The target is a cupin type-2 domain-containing protein from Chloroflexota, possibly just one domain of it. The binding site spans several strands, their neighbouring loops and the N-terminal segment.

Target sequence: MTEHTYLRTHDLAAEHLLIDLGEAVTELHGLVPDSQDRSAVTLVKQGGLSVVLTHLHAGGTLAEHSAPGATTVQVLDGHVRIRVGDDTIEVPAGRLVAFDARVRHSVEALEDSVLLLTLAQAPA

Starting design, a 92-residue minibinder: QTELTIRQFNLGFFQGKNDYMDVYLIDEKEKEYPFHVPKSEVKEDPDYLTYTLNVKDVPPGTYEVLSVFRSPDPKYRGQIEDIGDADKVTVN

In silico complex, binder last:
Amino acid sequence: MTEHTYLRTHDLAAEHLLIDLGEAVTELHGLVPDSQDRSAVTLVKQGGLSVVLTHLHAGGTLAEHSAPGATTVQVLDGHVRIRVGDDTIEVPAGRLVAFDARVRHSVEALEDSVLLLTLAQAPA
Amino acid sequence: QTELTIRQFNLGFFQGKNDYMDVYLIDEKEKEYPFHVPKSEVKEDPDYLTYTLNVKDVPPGTYEVLSVFRSPDPKYRGQIEDIGDADKVTVN
């Protein structure tokens, strides 16, 4: 197998896709052996839908951002703190936060965490 | 076509010590066309990151876009990310 500088594990778009999140998490953790505070891989990119699997080490962050459409941050493992304006929301594993379009937010991992990010918008 | 403008979602990965992206256009046969994109050449909006690739040596066709956020700081080395705002982009 030719060495790549990025992860590519499956097609990102098809009439239907089955994604094994357990396998995806394992592969994400196996990326690049050096120490990182975060890593991510896109699992689905189709028709205005994006699904991104993200790993944050404790103290790792996603800087403040938004999206042109609705988004969710689902915590599969761990515990994060999300800032939305002046509000702070703690989100442990098993919970999900949804944001309307263009709502700015940031994420901080309070412990090692695995997140599933979903973004939806009309295609450009 | 000599230039291609990419618009990708801003997911908060381009922060701190990350000072460039490695960007790849990938064809259906998995051939990669690599680009180095300094952070100074990226327009950063809350929703999007926007930048331009020199594609004069890239054959016409459709391509997946993969971006990898990089840092010279060892703590952030090897960070991997693949986000575009569209399934594929077209070089004419």

All structures and binding outcomes here are computed, and none has been tested by experiment. Residues belong to the binder unless attributed to the target.

## Variant 1

G12→L/D82→L changes two residues whose backbones hydrogen-bond to target A63 and T42, respectively. The pair is predicted to impair binding. No reliable binding arrangement emerges. The loop may need glycine's small size or flexibility, though either mutation could be responsible.

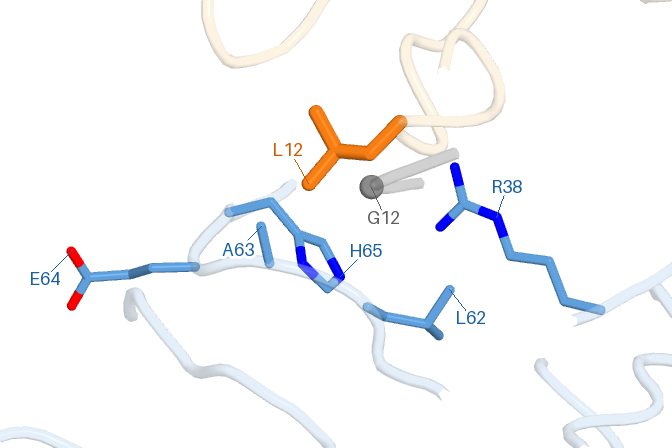
G12→L near target L62, A63 and H65, with the old side chain gray, the new one orange and target residues blue. Throughout, dashed lines are the polar contacts of just the one model drawn; only those that persist from model to model count as bonds in the text.

## Variant 2

F13→D/K75→Y replaces a ring lying against target A40, T54 and L62, and a lysine touching target D37. Predicted binding comes out weaker than for the starting design. D13 forms a salt bridge with target R38, but this apparently cannot replace the lost hydrophobic packing. Y75 only grazes the target.

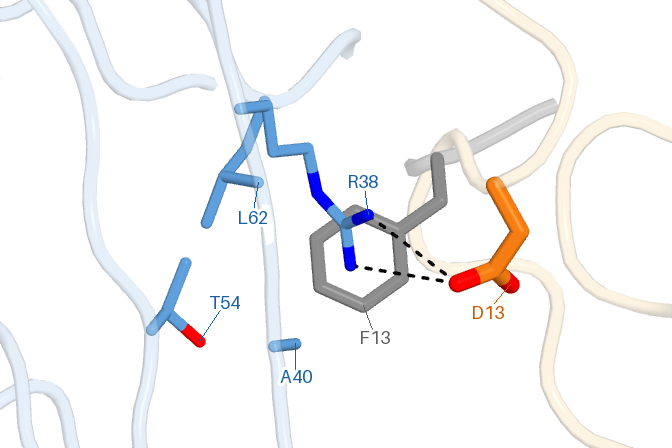
F13→D with target R38, A40, T54 and L62.

## Variant 3

R70→K/E81→D alters strand residues that brush target T5 and T42, respectively. Predicted affinity turns out higher, and this becomes the best design so far. K70 makes no lasting contact and D81 just reaches target A40, so the contacts leave the gain unexplained.

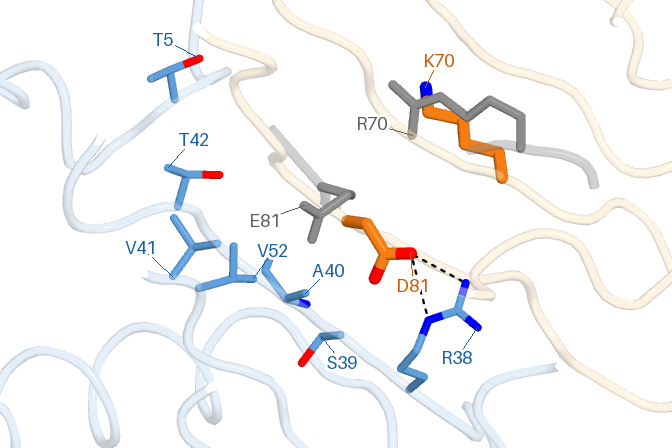
E81→D and R70→K with target T5, A40 and T42.

## Variant 4

F9→Y/Y48→F changes two rings resting on target P68, with F9 also touching target S50, L119 and Q121. The exchange is expected to weaken binding. F48 keeps its contact, but Y9 now lies against target A67 and L119. The binder shifts and loses G12's backbone bond, perhaps to accommodate the added hydroxyl.

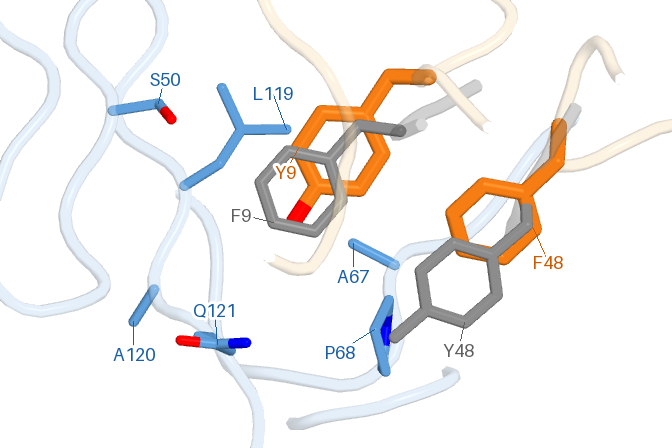
F9→Y and Y48→F with target A67, P68 and L119.

## Variant 5

D47→V/Y48→M replaces an aspartate hydrogen-bonded to target S66 and A67, and the tyrosine on target P68. Modelled binding comes out far weaker than for the best design so far. The binder finds no dependable placement. Valine's side chain cannot hydrogen-bond, a plausible cause, although losing the ring may also matter.

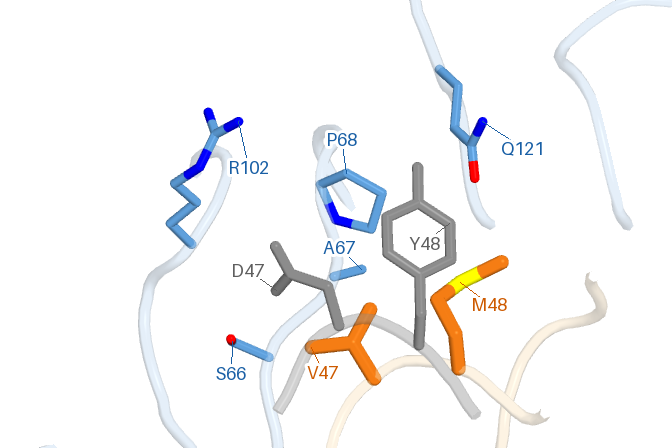
D47→V and Y48→M with target S66, A67 and P68.

## Variant 6

F14→L/D85→T changes a ring skimming target A63 and a residue whose backbone bonds to target K45. Computed affinity turns out lower. L14 has no steady contact and T85 only light ones. Losing the backbone bond may contribute.

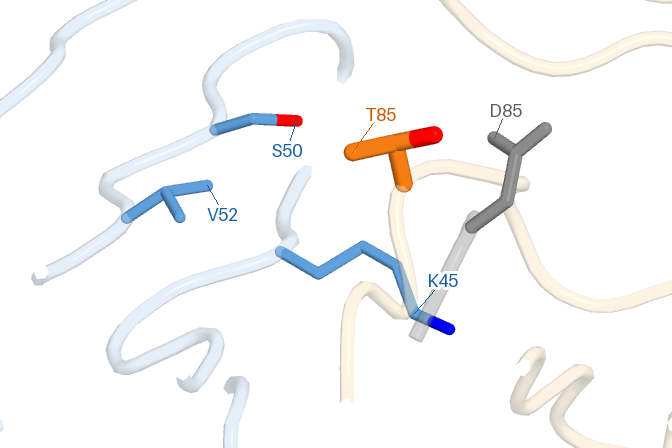
D85→T with target K45, S50 and V52.

## Variant 7

I26→N/D81→V replaces an isoleucine without steady target contact and the aspartate grazing target A40. The pair is predicted to make little difference to binding and is not kept. V81 packs against target S39 and A40, but Q15 loses a hydrogen bond to target T61, possibly cancelling any gain.

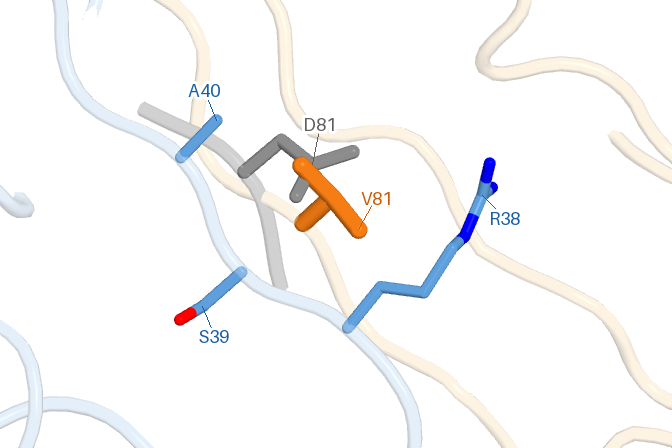
D81→V with target R38, S39 and A40.

## Variant 8

F9→S/N10→D removes the ring beside target P68 and L119 and charges the residue on target H65. Predicted binding comes out about equal to the best design so far, which stays in place. D10 keeps its contact, while S9 hydrogen-bonds to target Q121. A ring at position 9 thus seems dispensable.

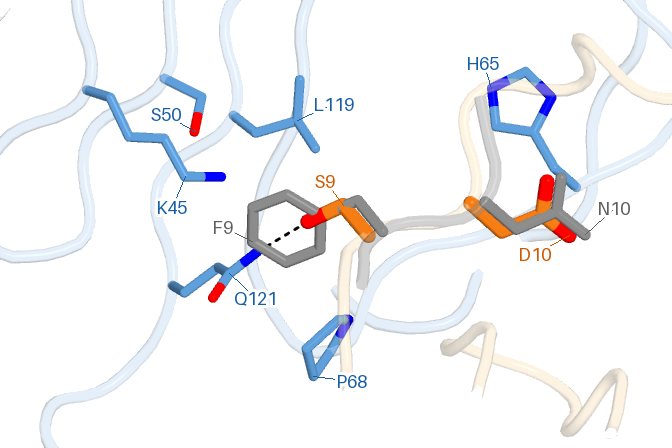
F9→S and N10→D with target H65, P68, L119 and Q121.

## Variant 9

F9→L/Q79→F changes that same ring and a glutamine lightly touching target Q36 and R38. Modelled affinity turns out higher, and both mutations are kept. L9 retains packing on target P68 and L119, while F79 lies against target R38. Arginine is a good partner for aromatic rings, but either mutation could supply the gain.

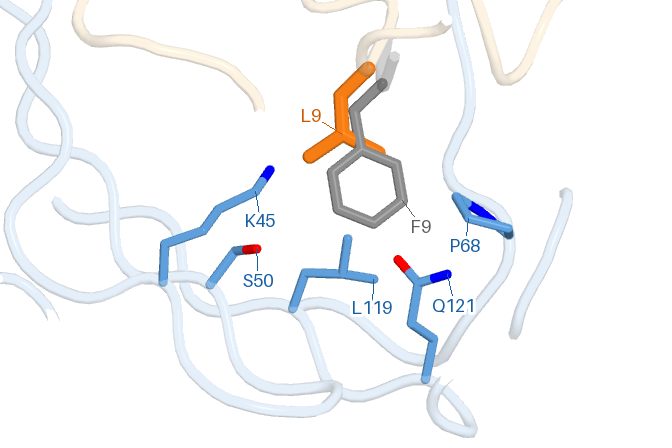
F9→L with target P68, L119 and Q121.

## Variant 10

In the best design so far, K70 forms a salt bridge with target E3 and I83 packs on target A40. K70→R/I83→P is predicted to improve binding and is carried forward. R70 preserves the bridge, P83 brushes target T42 and K45, and Y76 gains a backbone bond to target R38. Proline may steady the loop after the strand.

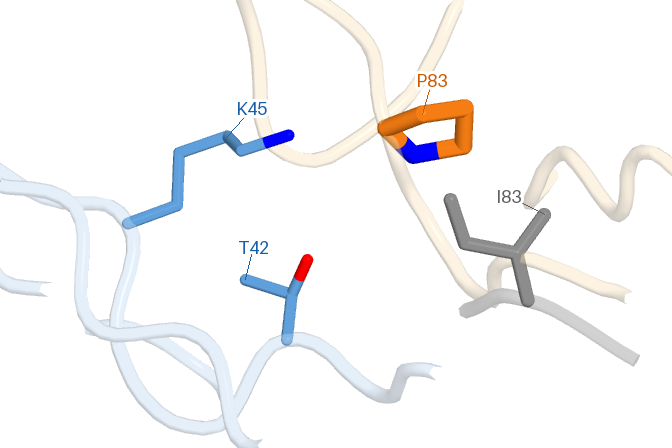
I83→P with target T42 and K45, the old binder superimposed on the new pose.

## Variant 11

L11→K/F13→W changes a leucine grazing target V52, L62, H65 and L117, and the ring beside target R38, A40, T54 and L62. Predicted binding comes out far weaker than for the best design so far. K11 meets target V52 and L119, and W13 loses the backbone bond to target R38. A charge among hydrophobic residues, an oversized ring, or both may be responsible.

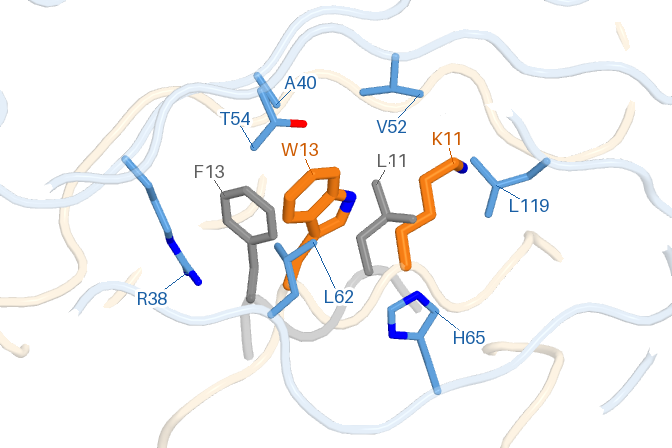
F13→W and L11→K with target R38, V52, L62 and L119.

## Variant 12

F13→L/E64→Q replaces the same ring and a glutamate salt-bridged to target R8. Computed affinity turns out essentially unchanged, and neither mutation is retained. L13 keeps the backbone bond and packs on target R38 and L62, while Q64 hydrogen-bonds to the backbone of target R8. A smaller hydrophobic group appears adequate at position 13.

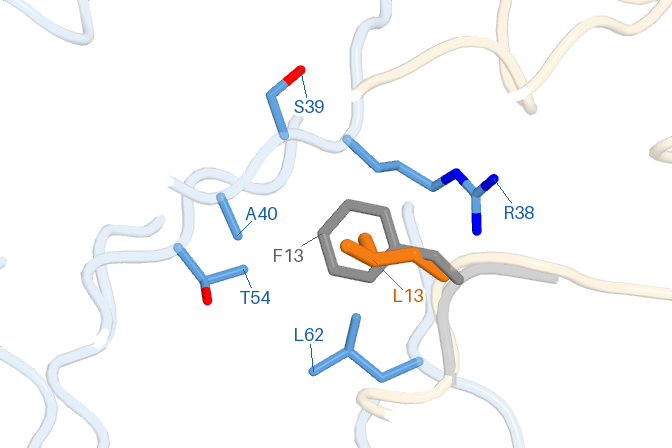
F13→L with target R38, A40, T54 and L62.

## Variant 13

N18→D/D47→E alters an asparagine brushing target R38 and the aspartate that bonds to target S66 and R102. The pair is expected to impair binding. D18 has no lasting contact. E47 keeps the hydrogen bond to target S66 but loses the salt bridge to target R102, suggesting that its extra length misplaces the charge.

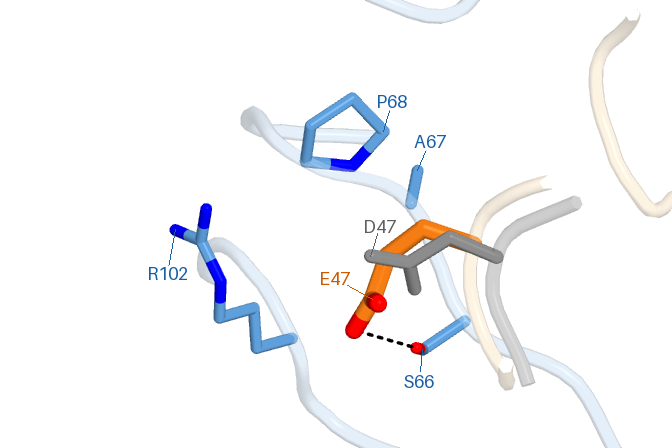
D47→E with target S66, P68 and R102.

## Variant 14

P74→L/A86→Y changes loop residues at the fringe, P74 near target S35 and D37 and A86 near target K45. Modelled binding comes out weaker than for the best design so far. Y86 reaches target A124, but L74 makes no steady contact and several contacts elsewhere disappear. Proline may have helped shape its loop.

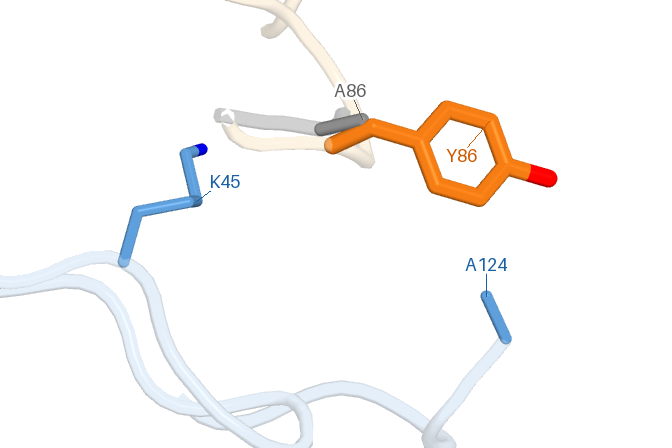
A86→Y with target K45 and A124.

## Variant 15

F13→D/D47→E combines two earlier mutations, at the ring on target L62 and the aspartate paired with target R102. Predicted affinity turns out much lower. D13 keeps only its backbone bond to target R38, and E47 again lacks the salt bridge. Weakening two anchors together likely explains the large drop.

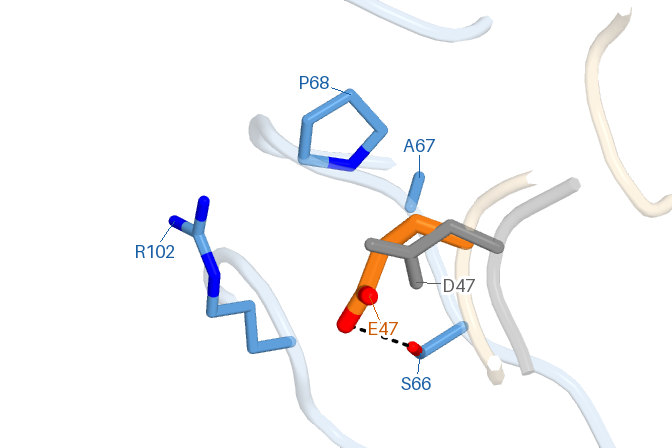
D47→E with target S66, A67, P68 and R102.

## Variant 16

D81 now touches target Y6 and V41 and pairs through its backbone with target A40 and T42, while K88 grazes target R8. D81→L/K88→Q is predicted to strengthen binding and is adopted. L81 keeps the pairing and packs on target L7 and V41, surroundings that should suit leucine better than a charge. D82 gains a hydrogen bond to target T42, and Q88 makes no steady contact.

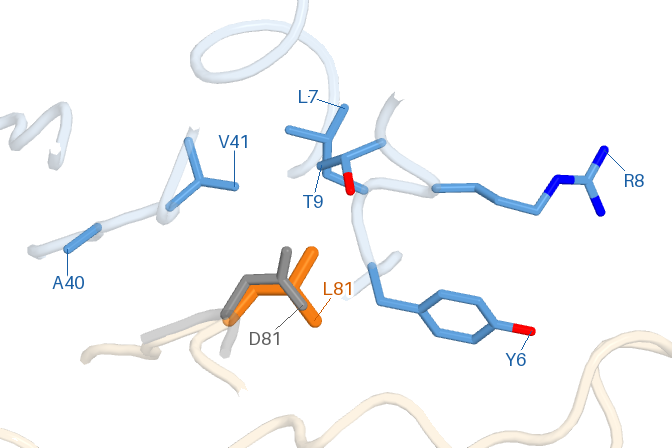
D81→L with target Y6, L7, A40 and V41.

## Variant 17

Q15→L/F79→N replaces a glutamine hydrogen-bonded to target T61 and a ring now nestled against target L28, V32 and S39. Computed binding comes out far weaker than for the best design so far. L15 touches target R38 and A63 without that bond. N79 makes only backbone bonds, and the binder shifts. Both the lost packing and the lost bond plausibly contribute.

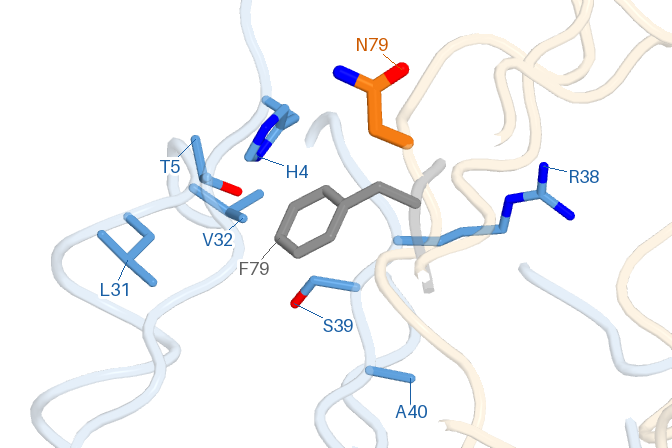
F79→N with target V32, R38, S39 and A40.

## Variant 18

L9→I/P46→L changes the leucine on target P68 and L119, and a proline that touches target R104 and backbone-bonds to target S66. Predicted affinity turns out much lower. I9 loses contact with target P68. L46 keeps proline's contacts and adds target E64, but neighbouring D47 and Y48 each lose a hydrogen bond. Proline may hold this loop in shape, though the two effects cannot be separated.

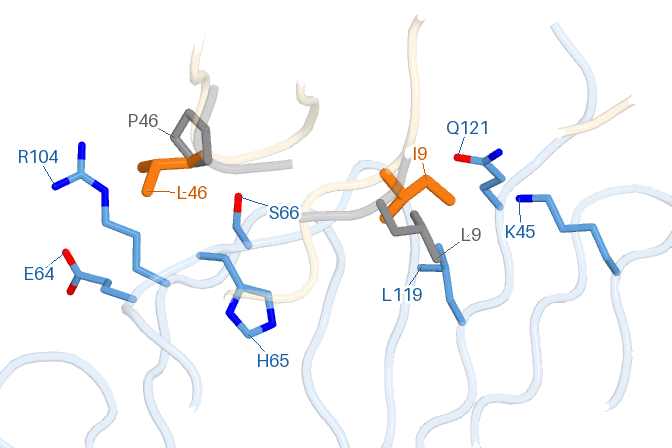
P46→L and L9→I with target S66, R104 and L119.

## The final design

Variant 16 is the best overall, with a confidently modelled interface and far stronger predicted binding than the start. It carries F9→L/Q79→F/E81→L/I83→P/K88→Q, position 70 having returned to arginine.

Final sequence: QTELTIRQLNLGFFQGKNDYMDVYLIDEKEKEYPFHVPKSEVKEDPDYLTYTLNVKDVPPGTYEVLSVFRSPDPKYRGFILDPGDADQVTVN

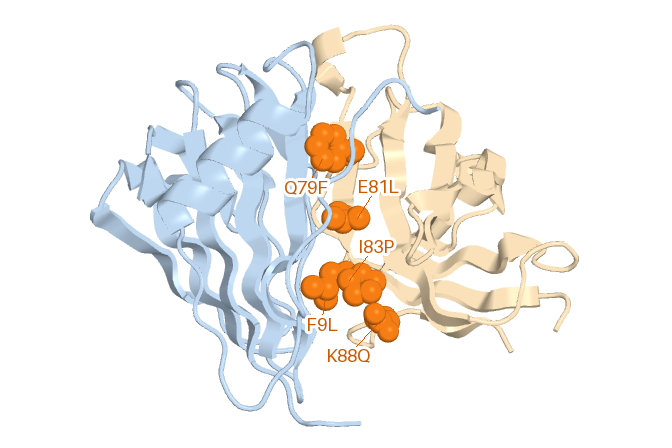
The final complex, target pale blue and binder pale orange, with side chains that differ from the start as orange spheres.

## What this target wants

The predictions favor a binder strand paired with target R38, A40 and T42, with hydrophobic side chains at 79 (phenylalanine, against target L28 and V32) and 81 (leucine, against target L7 and V41), and proline just beyond at 83.

In the first loop, they favor glycine at 12, phenylalanine or leucine at 13 against target L62, and glutamine at 15 to bond with target T61. Nearby, leucine at 9 suits target P68 and L119. Another loop does best with P46, D47 and Y48, the short aspartate linking target S66, A67 and R102.

Since mutations came in pairs, individual blame is uncertain, but the predictions argue against a charge at 11 or 13, tryptophan at 13, leucine at 12 or 46, a small polar residue at 79, and lengthening or removing the acid at 47.